# Mutating a minibinder against a cyclic nucleotide-binding protein

The starting design is a 65-residue, three-helix minibinder that sits across strands, loops and a helix of its target, a cyclic nucleotide-binding domain-containing protein from a Nitrospirota bacterium.

Target sequence: MSKEVIEQLKNIKDEMIFEFLNEQDFVIIAPFFELKNYPLGTIVFKEGEPGEFIGFVLSGKLEVKKQTEFKGNQLIIAILGKGSMVGELSIFDEHKRSATVEAVEDTNLLIIKNDSINSLIEQFPYIGAKLLKGLIRILSLRLRKATERLTNIF

Starting binder: EDEEEEKKEIISMLLSAVMEIIDDDDGDDDDNERIRASFKQFASNDEASVEEFLEILLLFLYYIQ

Computed backbone of the complex, before any changes:
Amino acid sequence: MSKEVIEQLKNIKDEMIFEFLNEQDFVIIAPFFELKNYPLGTIVFKEGEPGEFIGFVLSGKLEVKKQTEFKGNQLIIAILGKGSMVGELSIFDEHKRSATVEAVEDTNLLIIKNDSINSLIEQFPYIGAKLLKGLIRILSLRLRKATERLTNIF
Amino acid sequence: EDEEEEKKEIISMLLSAVMEIIDDDDGDDDDNERIRASFKQFASNDEASVEEFLEILLLFLYYIQ
């Protein structure tokens, strides 16, 4: 059992997807995660690739970039720091990655692969329900906020 | 898709909206300036389309605080 993974999960607990998990839940799910370092300038994943994992930023910074029809340039739409989630948009619906994500600092991610997510939910469905509840809450908040901003634009 | 006066007006409006949203964000000033500059460069491109801007805008709104 990786004690470091458990400590890192607790460190990002309040970042909503993990809000409903208790201490024992973190011990149980830790084996499904892995730590991965992305040095400055490293691509985490590219737009158009299949979604194979979700990552949680433990430290560092990621740029979210969209390829445009504009020659050779990518549009920076977000910069994500500690506590941010990446890769979640394409993991459950089999759509391709919607943007390119690149480390713009030395960045450490806590990663869970698609197969590990499925195994976790199958083996521990009660914990799986808590994780899905947390995810739905995050998506609902983001949808509500995005809708408010669209109303102000239009 | 070529430049059209109507498309340029819509893109300018969308850019202004993005700039106001970034200005209201409490994020890192250097990070926000990079995002701001990137949107300005995109919007200045004669080949930029309203459909492409709207797709990107939705992703931007998803990520912004």

Binder helix 2 follows the target's hydrophobic strand from L75 to I79, with salt bridges alongside. Helix 3 spans that strand and the target helix bearing R142 and R149, while helix 1 covers target I153 and F154. All structures and outcomes here are computed predictions, not laboratory measurements.

## M to K at position 13

This variant is predicted to bind better than the start and becomes the running best. Binder M13 rests against target F154, whereas K13 only grazes target I153. Lysine tolerates solvent well, but the contacts do not explain the gain.

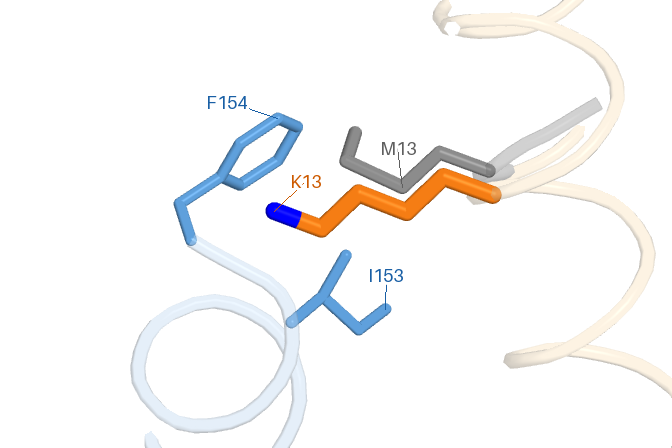
M to K at position 13, with the old side chain gray, the new orange, and target I153 and F154 blue. Here and below, any dashes link polar atoms that lie close in one sampled model; the text goes by what most predictions agree on, which may be fewer bonds.

## I to Y at position 35

The mutation ranks worse, so I35 stays. Tyrosine hydrogen-bonds to the backbone of target I79, but binder D31, R34 and F39 each lose a packing contact. The larger ring may unsettle its neighbors along the strand.

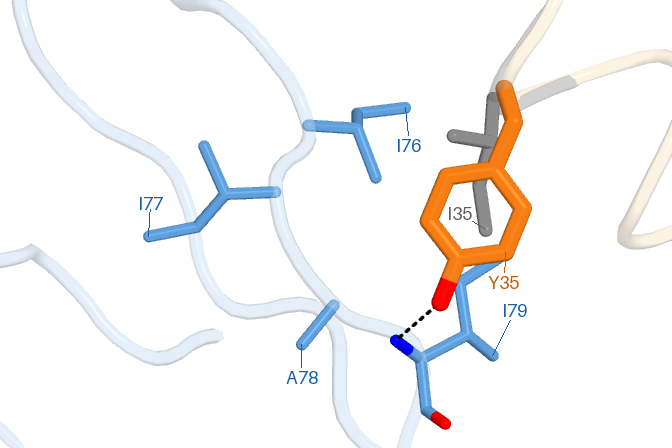
I to Y at position 35, beside target I76 through I79.

## D to Y at position 31 and S to T at position 38

Together these are predicted to destabilize the complex and are dropped. Binder Y31 reaches target V104 and E105, and T38 keeps serine's backbone hydrogen bond to target I76. However, target K61 loses its salt bridges to binder D28 and D31, which may outweigh the additions.

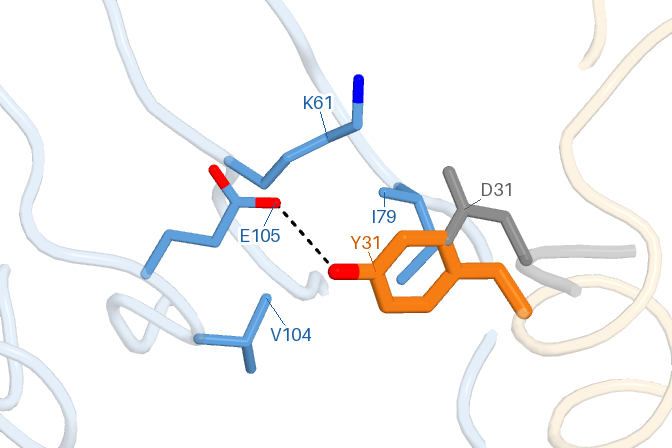
D to Y at position 31, with target K61, I79, V104 and E105.

## L to N at position 61 and Y to R at position 63

The variant is inferior by the score and is discarded. Binder N61 hydrogen-bonds to target A146 and R149 but leaves L150. Binder R63 pairs with target E88, yet approaches positively charged R142 and abandons V64, I77 and L80. Polar bonds seem a poor exchange for this hydrophobic packing.

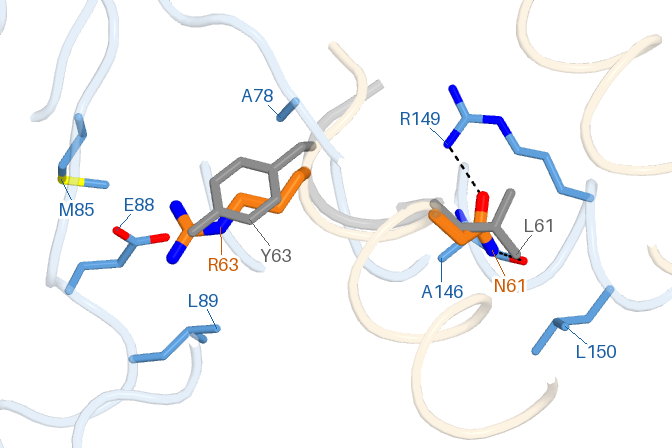
L to N at position 61 and Y to R at position 63, with target A78, E88, A146 and R149.

## L to W at position 59 and L to D at position 61

This pair is predicted to bind worse and is not kept. Binder W59 shifts from target I77 toward L89 and S98, while binder D61 gains a salt bridge to target R149 but loses L150. Either added bulk or charge on a greasy patch could be responsible.

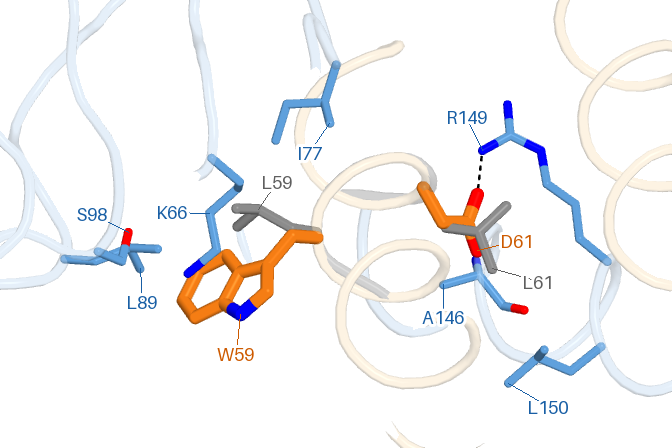
L to W at position 59 and L to D at position 61, with target I77, L89, R149 and L150.

## A to T at position 48 and I to A at position 64

The variant ranks better, and both mutations join K13 in the running best. Position 48 has no lasting target contact either way. Binder I64 merely brushes target R149, whereas A64 hydrogen-bonds to it through the backbone. A smaller side chain may let the tail settle, though neither mutation is tested alone.

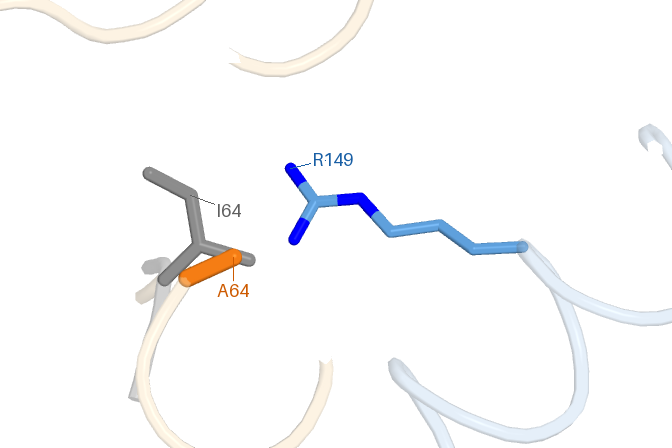
I to A at position 64, beside target R149.

## A to L at position 17 and E to W at position 52

The combination is predicted to be harmful and is dropped. Binder L17 still meets target I153, but binder L57 no longer does. Binder W52 removes a like-charge pairing with target E69 but forfeits the hydrogen bond to its backbone. Crowding or that missing bond may account for the decline.

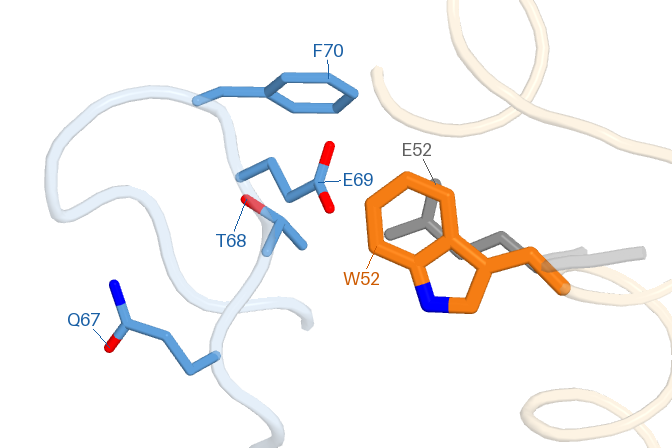
E to W at position 52, beside target Q67 through F70.

## L to R at position 14 and S to F at position 38

This variant ranks far worse and is rejected. It cannot be placed reliably on the target, so its contacts are unknown. Binder S38 lies close enough to hydrogen-bond to the backbone of target I76, suggesting little room for phenylalanine. A charge at position 14, near target I153 and F154, may also contribute.

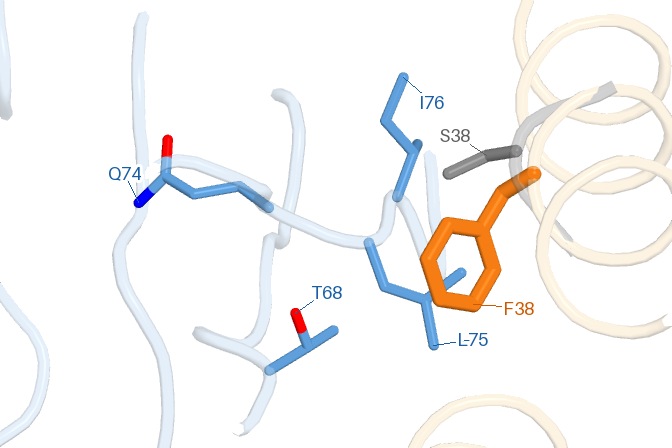
S to F at position 38, overlaid on the earlier design's pose beside target Q74, L75 and I76.

## E to Y at position 55 and L to R at position 61

Predicted binding is worse, and the running best stands. Binder Y55 gains contact with target K66. Binder R61 hydrogen-bonds to the target helix backbone and still touches L150, but target R149 loses packing from binder positions 21 and 61. The long arginine may disturb the fit along this helix.

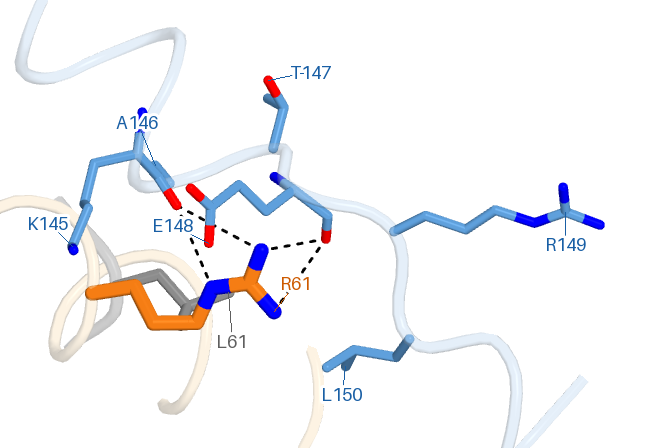
L to R at position 61, along target K145 through L150.

## I to L at position 35 and F to M at position 39

These mutations are inferior by the score, and neither is retained. Binder L35 touches more of the strand, but M39 only skims target L75 and I77, where phenylalanine sits firmly. Losing the ring is a plausible cause.

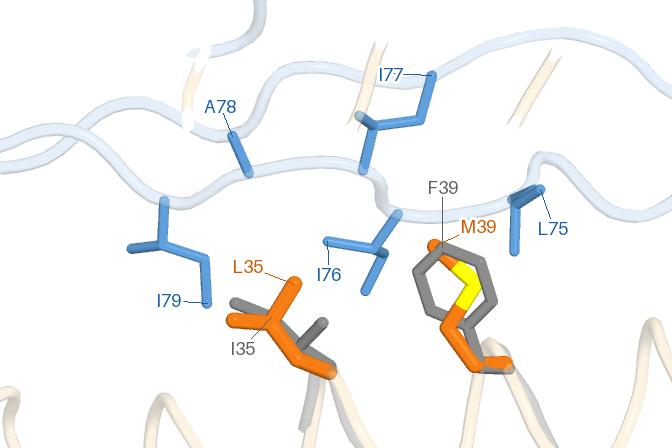
I to L at position 35 and F to M at position 39, along target L75 through I79.

## F to Y at position 42 and L to A at position 59

This pair is predicted to stabilize the complex and enters the running best. Binder Y42 keeps the ring's contacts with target T68 and L75, while binder A59 leaves target K66 and scarcely reaches I77. Binder E52 regains target T68, hinting at a subtle repositioning, but neither mutation can take sole credit.

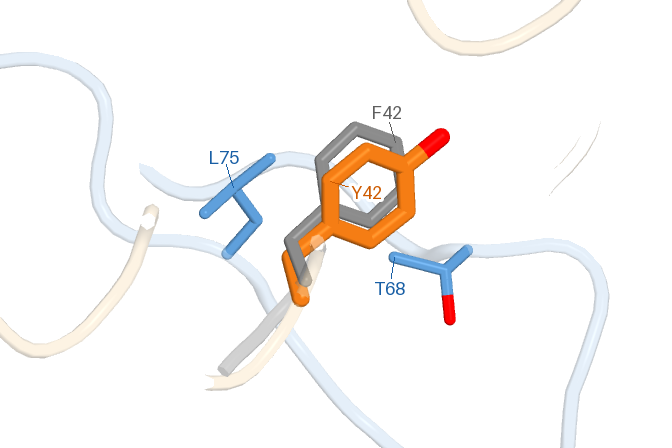
F to Y at position 42, against target T68 and L75.

## D to T at position 2 and Q to P at position 65

The variant ranks about the same and is not adopted. Position 2 stays off the interface. Binder P65 turns glancing contacts with target K145 and R149 into backbone hydrogen bonds, without evident benefit.

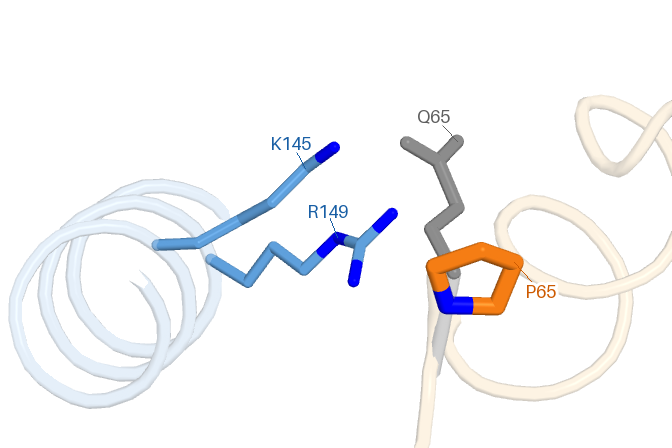
Q to P at position 65, near target K145 and R149.

## Y to F at position 42 and A to I at position 64

Restoring these starting residues ranks worse, so Y42 and A64 remain. Both positions keep their contacts, although binder I35 loses target I79 and binder Y63 loses target L80. At least one of Y42 and A64 appears to help, perhaps indirectly.

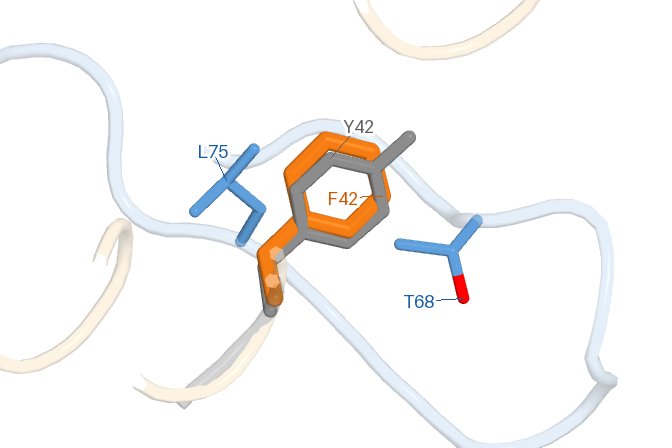
Y to F at position 42, against target T68 and L75.

## E to D at position 52 and Y to I at position 62

The pair is predicted to be harmless, leaving the running best unchanged. Binder I62 gives up tyrosine's hydrogen bonds to target E88 and R142 and most of its packing. Binder D52 loses its hydrogen bond to target E69, but binder Y42 and S49 form new ones there, possibly compensating.

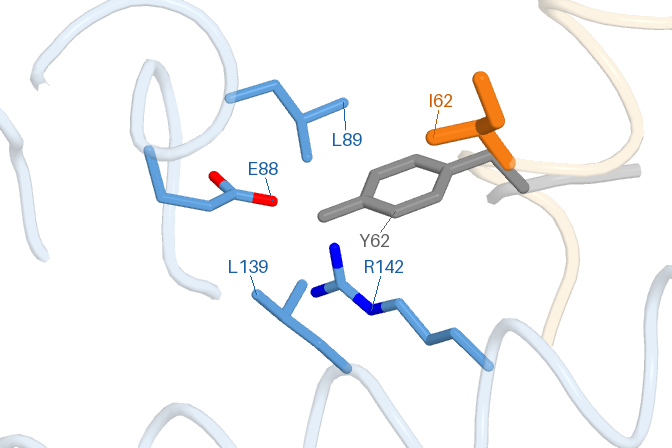
Y to I at position 62, with target E88, L89, L139 and R142.

## E to T at position 55

This mutation ranks about level and is not kept. Neither side chain engages the target steadily, which fits the indifference.

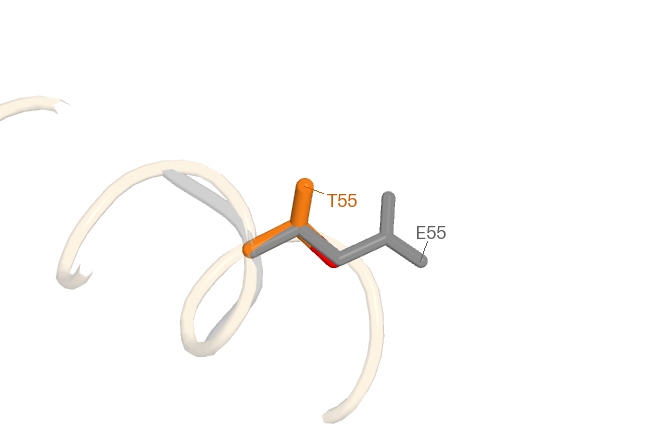
E to T at position 55, with no target residue close enough to draw.

## D to N at position 24

The predicted effect is neutral, and D24 stays. Neither residue holds a target contact, and a new backbone hydrogen bond from binder Q65 to target K145 brings no apparent advantage.

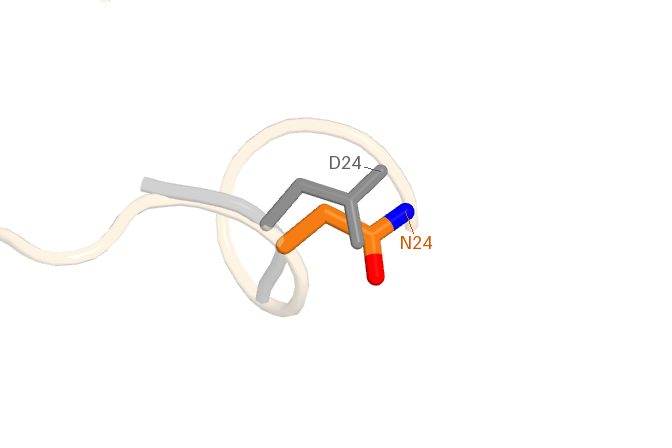
D to N at position 24, with no target residue nearby.

## K to R at position 8 and I to L at position 22

The variant roughly ties the running best and is set aside. Both mutations conserve side-chain chemistry at helix 1 positions outside the interface.

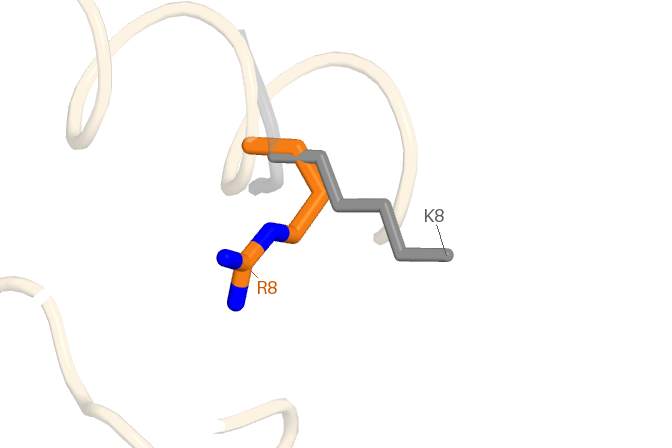
K to R at position 8, with no target residue in view.

## L to I at position 58 and Y to R at position 62

These mutations are predicted to bind worse and are dropped. Binder I58 loses leucine's contact with target L150, and of tyrosine's partners, R62 keeps only target L89. Since isoleucine is tolerated at position 62 in another pairing, the cost may lie in positive charge near target R142 or in the loss at position 58.

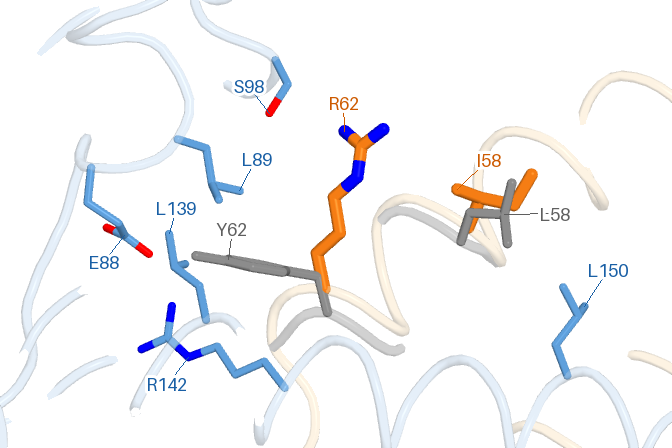
L to I at position 58 and Y to R at position 62, with target E88, L89, R142 and L150.

## What this target wants from a binder

The overall best carries K13, Y42, T48, A59 and A64. It ranks far better than the start, and its interface is predicted with confidence.

Final binder: EDEEEEKKEIISKLLSAVMEIIDDDDGDDDDNERIRASFKQYASNDETSVEEFLEILLAFLYYAQ

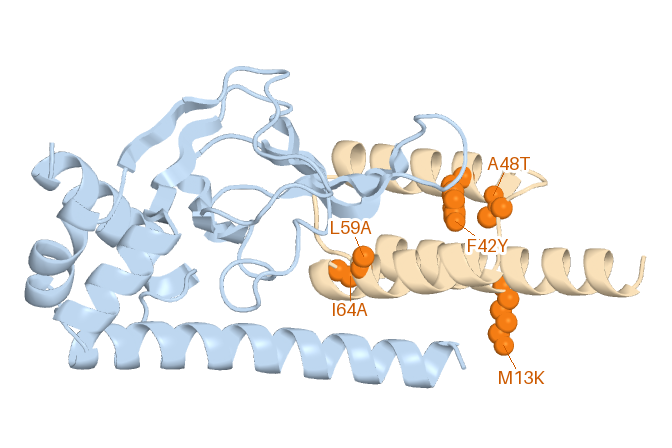
The final complex, with the target pale blue, the binder pale orange and the mutated side chains as orange spheres.

The predictions favor a hydrophobic center: binder I35, F39, F60 and Y63 on the target strand, an aromatic ring at position 42, and L57, L58 and L61 against the target helix. Around it, they favor small, hydrogen-bonding S38 and acidic D28 and D31 facing target K61. Lysine is preferred to methionine at position 13, alanines at positions 59 and 64 accompany gains, and Y62 appears more replaceable than its contacts suggest.

The predictions disfavor bulky rings at positions 35 and 38, polar or charged residues at position 61, and arginine at positions 62 and 63, although most of this evidence comes from paired mutations. Above all, they argue against trading established hydrophobic packing for extra polar bonds.